Target, a cyclic nucleotide-binding domain-containing protein from Pseudomonadota: MDMCKGQRIFRMGDEVAAVYRVLEGDVCLTRFSPEGAEIVLHRAREGDFFAEASLFGSRYHCDAICTRSGRCLQLPAAALRHCLANDPNFAMEWIATLSRNLRRQRAAQERLGLKSLRMRIIHYLVDHGKDGRVELNQPIIRWATELGASHEALYRTLAEMEQEGILQRQGQTLILLQRQPGSPV

Starting nanobody: QVQLVETGGGLVQAGGSLRLSCAASGRTAGLPLMAWFRQAPGTEREFVALIFFDPNIEYADSVKGRFVISRDNDKNMAYLQMNSLKSEDTAIYYCGAGSGIFSLKLGEESTISYWGQGTQVTVSS

Structure prediction before any mutation:
């Protein structure tokens, strides 16, 4: 099927009828936060499947929006399930494809999470510090909330940055030692 | 052993119609991609039409609006209704089948795992 930029391919709550594959263009999978902000869950590019996680579900759990015009394949869910059940080689290729997609998604999420939190920590130290030196007048758990991160993610990220020589901790004082390549931009 | 069998070829006057059929059996029965290709003497085999999971249909530009592909999954049949035939449509028509799901370009010969023997279509003026 052809798809145009801005077109919604399906909406959250629609009955699952199909799984899709991008042949050309881009598709964004989104959900609205309780506050009404649109949150990007996943981006599907040329060669990627989307809605494949809904193959055995009854209703879509997100919206799908074309973000760059192109074409996609529409794979009827019942027909796809039939092929998977009756052709082991087809099923193994499907599993291999899903496994590759899972690895890519994990790597992308890890990079975005680490980069985002590291950048927020550095930005905080530069903005609130004098010569890269900041005294924290609050517990780490409250600082994590201010940074939009979990307590565990903040602890882990600070430990990694200290091990890498980016910052040093001295009691309640954080000292920015260097900006990572790609950090100071 | 041939698992795809084309029928319905023959001689027809320009402007006429033919319906080609392709019967799939054994390993080719139930494959999601079925396609028609054709080869005129002295030319490379070219894409004509495909059907993939029914809602995904593609045609070569040269046959759009004149040819209609369809399939009957219960009978493991694919059909090519050819209307408004021209002398340029004279060729051997081949049925092909494959999975297709992992290809980015479905109209390529590389997406076809099984081929029929072909059926001759001749359009006279």
């Amino acid at each position: 099927m052809d798809m145009c930029k801005g077109q919604r391919i399906f909406r959250m709550g629609d009955e699952v009828a199909a799984v899709y594959r991008v042949l050309e263009g881009d598709v964004c999978l989104t959900r609205f936060s309780p506050e009404g902000a649109e949150i990007v869950l996943h981006r599907a590019r040329e060669g990627d499947f989307f809605a494949e996680a809904s193959l055995f579900g009854s209703r879509y759990h997100c919206d799908a929006i074309c973000t760059r015009s192109g074409r996609c394949l529409q794979l009827p869910a019942a027909a796809l399930r039939h092929c998977l059940a009756n052709d082991p080689n087809f099923a193994m290729e499907w599993i291999a494809t899903l496994s590759r997609n899972l690895r890519r998604q994990r790597a992308a999420q890890e990079r975005l999470g680490l980069k985002s939190l590291r950048m927020r920590i550095i930005h905080y130290l530069v903005d609130h510090g004098k010569d890269g030196r900041v005294e924290l007048n609050q517990p780490i758990i409250r600082w994590a909330t201010e940074l939009g991160a979990s307590h565990e993610a903040l602890y882990r990220t600070l430990a990694e940055m200290e091990q890498e020589g980016i910052l040093q901790r001295q009691g309640q004082t954080l000292i920015l030692l260097q900006r990572q390549p790609g950090s100071p931009v | 052993q041939v698992q795809l069998v084309e029928t319905g070829g023959g001689l027809v006057q320009a402007g006429g119609s033919l319906r080609l059929s392709c019967a799939a059996s054994g390993r080719t029965a139930g494959l999601p991609l079925m396609a028609w290709f054709r080869q005129a003497p002295g030319t490379e085999r070219e894409f004509v039409a495909l059907i993939f999971f029914d809602p995904n249909i593609e045609y070569a530009d040269s046959v759009k609006g004149r040819f209609v592909i369809s399939r009957d999954n219960d009978k493991n049949m694919a059909y090519l209704q050819m209307n408004s035939l021209k002398s340029e449509d004279t060729a051997i028509y081949y049925c092909g089948a494959g999975s297709g799901i992992f290809s980015l370009k479905l109209g390529e010969e590389s997406t076809i795992s099984y081929w029929g023997q072909g059926t001759q279509v001749t359009v006279s003026s």

The site spans target strands, including Arg21, Leu23, Phe49 and Arg71 to Pro76, and a largely helical stretch from Ala79 to Thr97. The nanobody, numbered sequentially rather than by an antibody scheme, initially meets it with CDR2 and CDR3. Every structure and outcome here reflects a computed picture of the interface, not an experiment.

## Candidate 1

F52W/F53V/L106Y is predicted to weaken binding relative to the starting nanobody, which remains the working design. Binder Phe52 and Leu106 originally share target Leu73, while Phe53 covers target Leu75, Pro76, Ala79, Leu80 and Cys83. Resizing all three may spoil this hydrophobic fit, but the candidate cannot be placed reliably on the target, and no edit can be singled out.

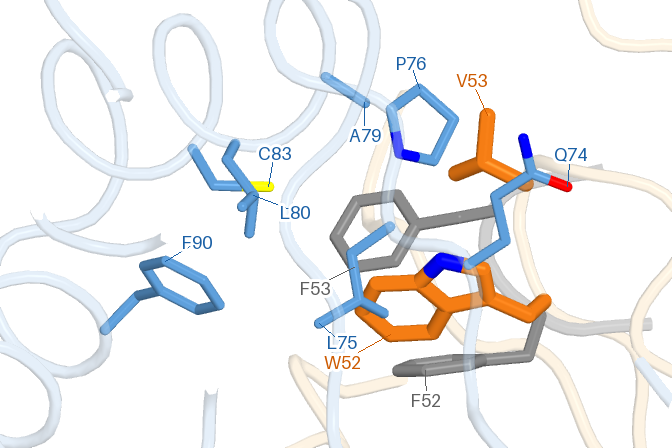
F53V and F52W near target Leu75, Pro76 and Cys83, with old side chains gray, new ones orange and target residues blue. Throughout, dashed lines are the polar contacts of just the one model drawn; a bond that most other predictions lack is treated as absent in the text.

## Candidate 2

S103D/L106R also weakens predicted binding. In the working design, the Ser103 backbone hydrogen-bonds to target Arg21, and Leu106 rests against target Leu73. The new binding geometry is uncertain, though a charged arginine is plausibly a poor partner for that leucine.

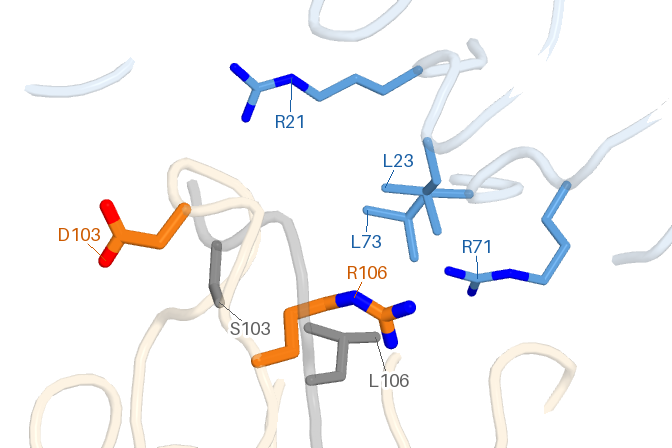
L106R and S103D beside target Arg21, Leu23, Arg71 and Leu73.

## Candidate 3

With E58G/S99G/I101V, binding is expected to weaken. Glycine cannot keep the salt bridge from binder Glu58 to target Arg71. The other edits trim Ser99, which meets target Phe90, and Ile101, which lies among target Phe49, Leu75, Phe90 and Trp94. No dependable arrangement emerges to show which loss matters.

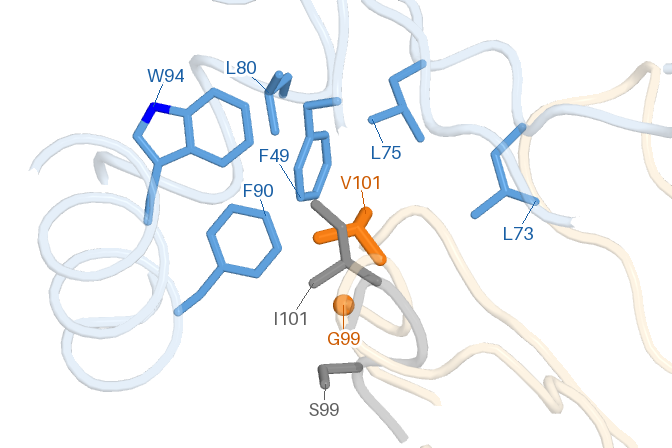
I101V and S99G with target Phe49, Leu75, Phe90 and Trp94.

## Candidate 4

S99N/G100P is predicted to strengthen binding, and both edits enter the working design. Binder Asn99 meets target Phe90 as serine did, and position 100 has no consistent contact before or after. Elsewhere, Phe52 loses target Leu75 and Leu106 loses target Leu73, so contacts do not explain the gain. Proline may stiffen CDR3 in a useful shape, but its effect is not isolated.

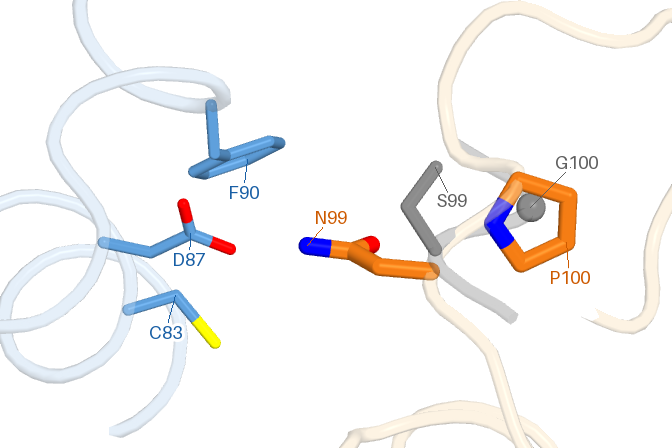
S99N and G100P near target Cys83, Asp87 and Phe90.

## Candidate 5

Modelled binding strengthens with A29S/F52I/P55V, and all three edits carry forward. Binder Ser29 grazes target His82, Asn86 and Asp87, where alanine had no lasting contact. Ile52 meets target Leu73 more lightly than phenylalanine did, and Val55 keeps proline's contacts with target Gln74 and Pro76.

Binder Pro32 also shifts from target Cys83 to Phe90, Leu106 gains target Leu23, and Phe53 loses target Leu80. The benefit may come from the loops settling differently as a group.

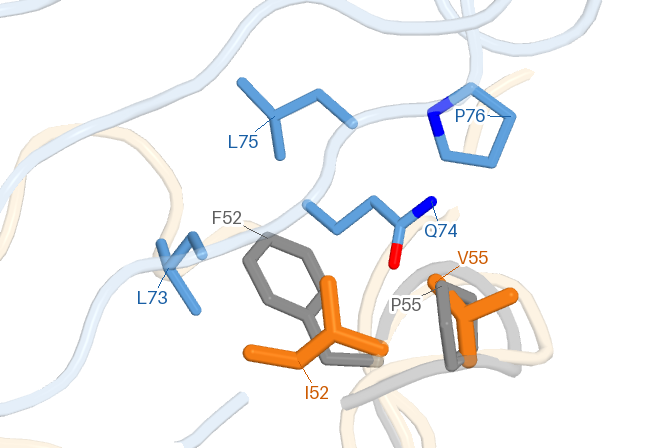
P55V and F52I along target Leu73 to Pro76.

## Candidate 6

V55Y is predicted to weaken binding. The tyrosine keeps valine's contact with target Pro76 but gives up Gln74, and binder Leu106 loses target Leu23. A large ring seems to fit this stretch of strand less well than a compact side chain, and Val55 stays.

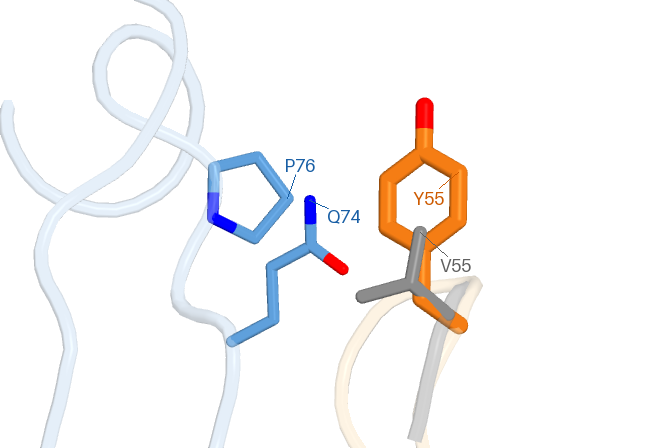
V55Y beside target Gln74 and Pro76.

## Candidate 7

F53V/N99M/F102W greatly weakens predicted binding. Valine shrinks the binder side chain covering target Leu75, Pro76, Ala79 and Cys83, and methionine replaces the amide next to target Phe90. Tryptophan enlarges a ring already seated against target Phe49, Glu93 and Trp94. A gap at 53 or crowding at 102 could be responsible, but the modelled complex is too uncertain to tell.

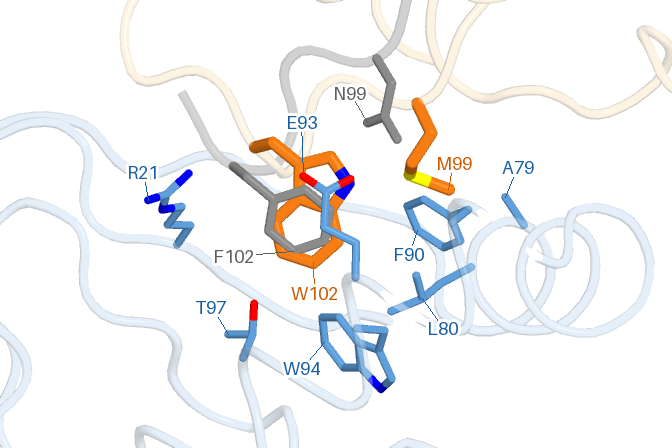
F102W and N99M near target Phe90, Glu93 and Trp94.

## Candidate 8

L33A is predicted to strengthen binding and joins the working design. Neither leucine nor alanine at this CDR1 position makes a persistent target contact. Binder Leu106 regains target Leu73, while Asn56 stops packing against target Gln74. The effect is presumably indirect, perhaps because a smaller side chain gives the neighboring loops room to settle.

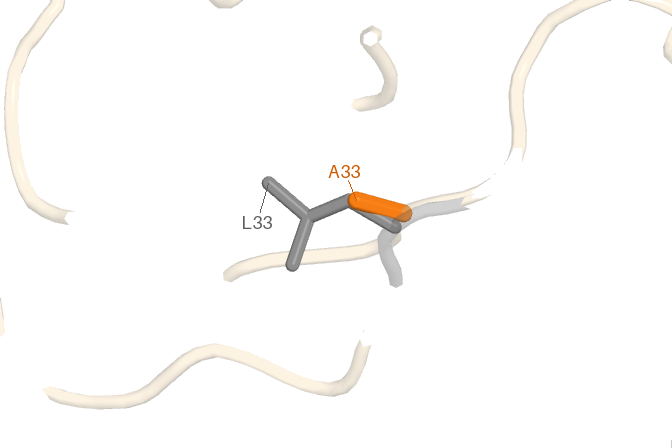
L33A, with no target residue close enough to be drawn.

## Candidate 9

Binding is expected to weaken with S29V/F102N. Binder Val29 loses serine's light touch on target His82 and Asn86. Asn102 makes a backbone hydrogen bond to target Arg21 but gives up the ring's packing against Phe49, Phe90, Glu93 and Trp94. Uncovering that largely aromatic patch is the likely cost, and new contacts from binder Pro32 to target Cys83 and from Leu104 to target Leu23 do not compensate.

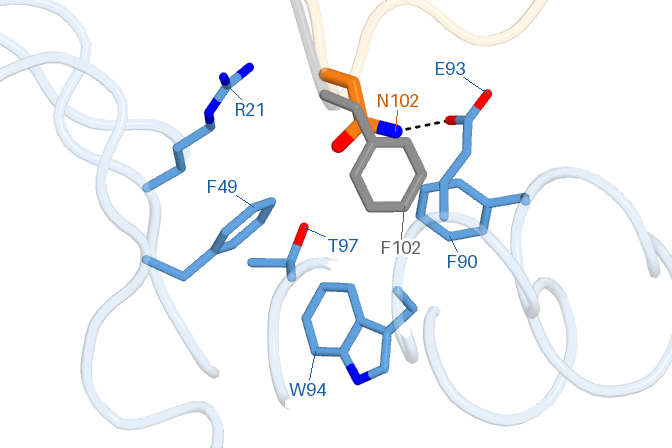
F102N among target Arg21, Phe49, Phe90, Glu93 and Trp94.

## Candidate 10

R27Q/F53I/F102Q weakens computed binding. Binder Gln27 loses arginine's hydrogen bond to the target Asn86 backbone, and Ile53 keeps target Pro76 and Ala79 but misses Leu75 and Cys83. Gln102 retains most of the ring's neighbors and hydrogen-bonds to target Thr97 and, through its backbone, Arg21, but loses Trp94.

Binder Ile52 and Leu106 both leave target Leu73, and Pro32 trades target Phe90 for Cys83. The new polar bonds apparently cannot repay these combined losses.

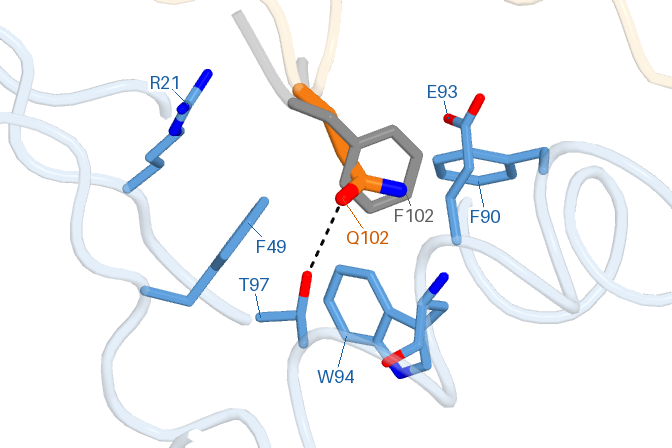
F102Q with target Arg21, Phe49, Trp94 and Thr97.

## Candidate 11

V55G/P100G is predicted to weaken binding sharply. Binder Gly55 loses valine's contacts with target Gln74 and Pro76, and Gly100 loses proline's glancing contact with target Arg21. Leu106 also leaves target Leu73. Arg27 gains a salt bridge to target Asp87 and Pro32 reaches target Cys83, without rescuing the candidate. Besides removing packing, the glycines may make both loops too flexible.

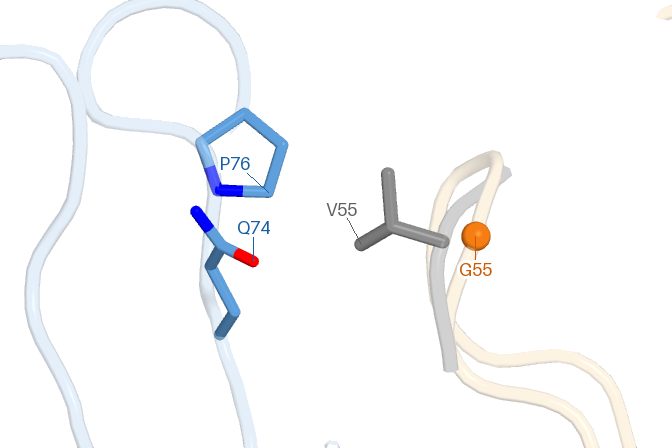
V55G beside target Gln74 and Pro76.

## Candidate 12

P32L alone makes predicted binding much weaker. Leucine keeps proline's contact with target Phe90 and adds Cys83, so the contacts do not account for the result. The proline ring may hold CDR1 in a shape that leucine cannot maintain.

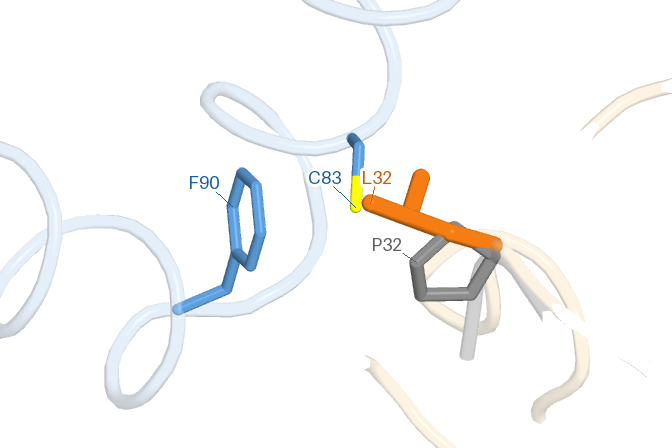
P32L next to target Cys83 and Phe90.

## Candidate 13

F53S is expected to weaken binding greatly. Binder Phe53 spans target Leu75, Pro76, Ala79 and Cys83, whereas serine reaches only Pro76. Ile52 also loses target Leu73, and Pro32 moves from target Phe90 to Cys83. This single edit suggests that the junction of strand and helix needs a large hydrophobic partner, consistent with the earlier candidates carrying valine or isoleucine here.

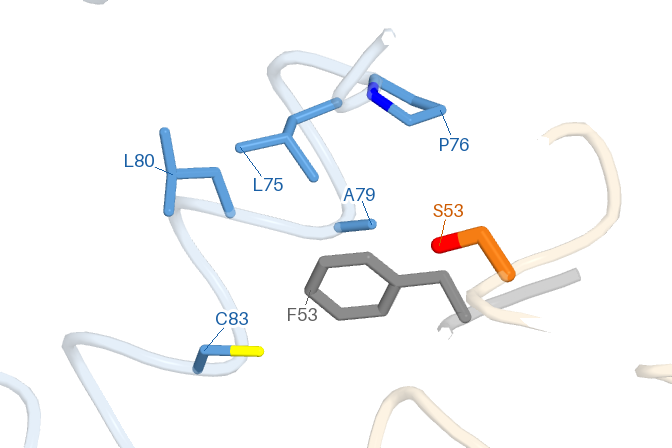
F53S against target Leu75, Pro76, Ala79, Leu80 and Cys83.

## Candidate 14

E58I/S103N leaves predicted binding about the same, and neither edit is kept. Binder Ile58 only brushes target Arg71, so the salt bridge appears dispensable, unless the other edit offsets its loss. Asn103 preserves the hydrogen bond to target Arg21, which comes from the backbone and so need not depend on serine.

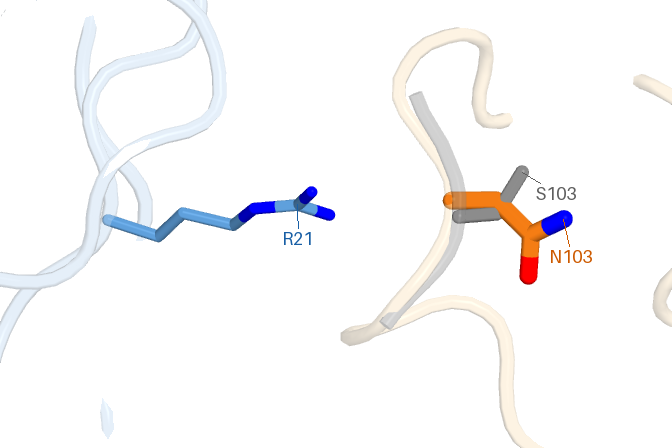
S103N beside target Arg21.

## Candidate 15

With I101L/F102N/S103P, modelled binding is far weaker. Binder Leu101 gives up isoleucine's hold on target Arg21 and Leu75 and takes over the patch that Phe102 covered. Asn102 instead hydrogen-bonds to target Glu93. Pro103 loses serine's backbone bond to target Arg21, which now bonds to the backbones of binder Pro100 and Asn102. CDR3 seems to have shifted, with leucine an inadequate stand-in for the ring, although the edits cannot be separated.

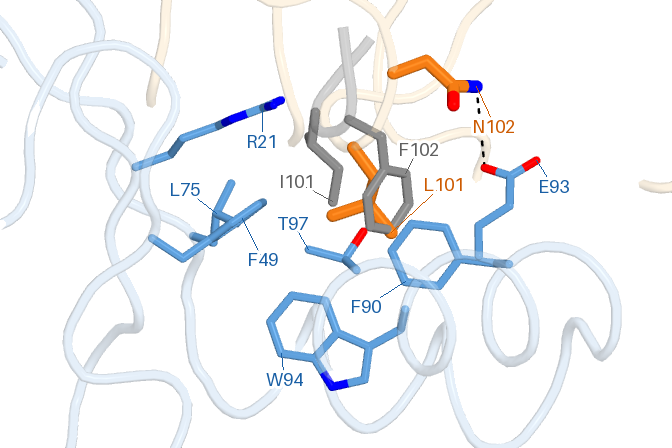
I101L and F102N among target Arg21, Phe49, Leu75, Phe90, Glu93 and Trp94.

## Candidate 16

S29N makes little difference to predicted binding, so serine stays. Binder Asn29 sits against target Asn86, where serine skimmed both His82 and Asn86. Either small polar residue seems acceptable here.

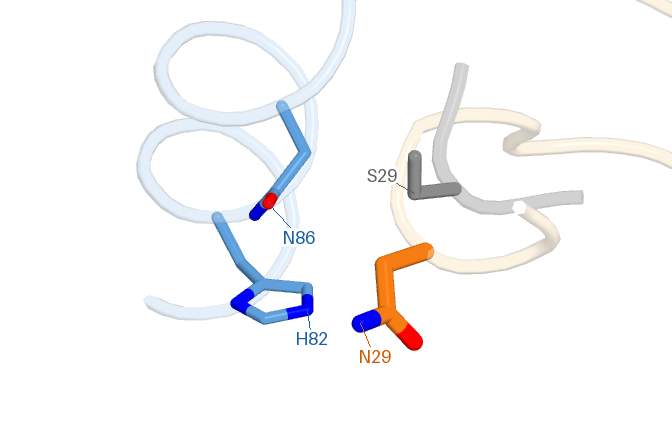
S29N near target His82 and Asn86.

## Final design

The best design overall is candidate 8, which carries A29S/L33A/F52I/P55V/S99N/G100P. It is predicted to bind far more strongly than the starting nanobody, and its interface is modelled with confidence.

Final sequence: QVQLVETGGGLVQAGGSLRLSCAASGRTSGLPAMAWFRQAPGTEREFVALIIFDVNIEYADSVKGRFVISRDNDKNMAYLQMNSLKSEDTAIYYCGAGNPIFSLKLGEESTISYWGQGTQVTVSS

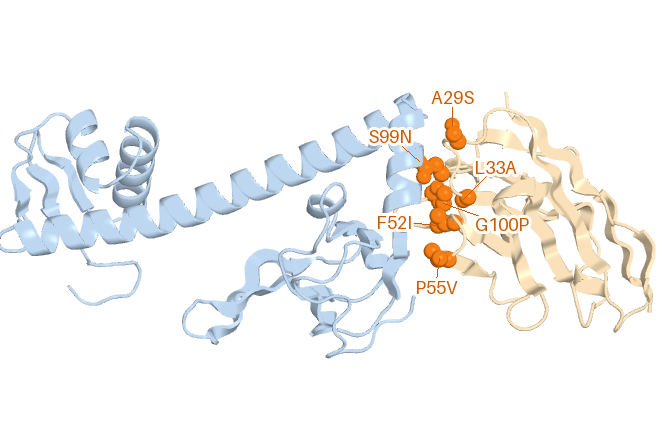
The whole final complex, with the target pale blue, the binder pale orange and side chains that differ from the start as orange spheres.

## What the target wants

The predictions favor two phenylalanines on the binder. Phe53 covers target Leu75, Pro76, Ala79 and Cys83, and Phe102 covers target Phe49, Phe90, Glu93 and Trp94. The case for Phe53 is more direct, since Phe102 is only ever changed alongside other residues.

Around them, aliphatic side chains fill out the interface: Ile52 and Leu106 on target Leu73, Val55 on target Gln74 and Pro76, and Ile101 on target Leu75 and Phe90. Proline is favored over leucine at binder position 32, alanine over leucine at 33, and Asn99 with Pro100 as a pair. Hydrogen bonds join the backbones of binder Ile101 and Ser103 to target Arg21, and binder Arg27 and Asn56 to the target backbone at Asn86 and Gln74, respectively. Binder position 29 tolerates serine or asparagine, and the Glu58 salt bridge may be optional.

The predictions argue against smaller or polar replacements for either phenylalanine, tyrosine at 55, and glycines at 55 and 100 together. An added contact is no guarantee of stronger predicted binding, especially when it costs hydrophobic coverage or a loop proline.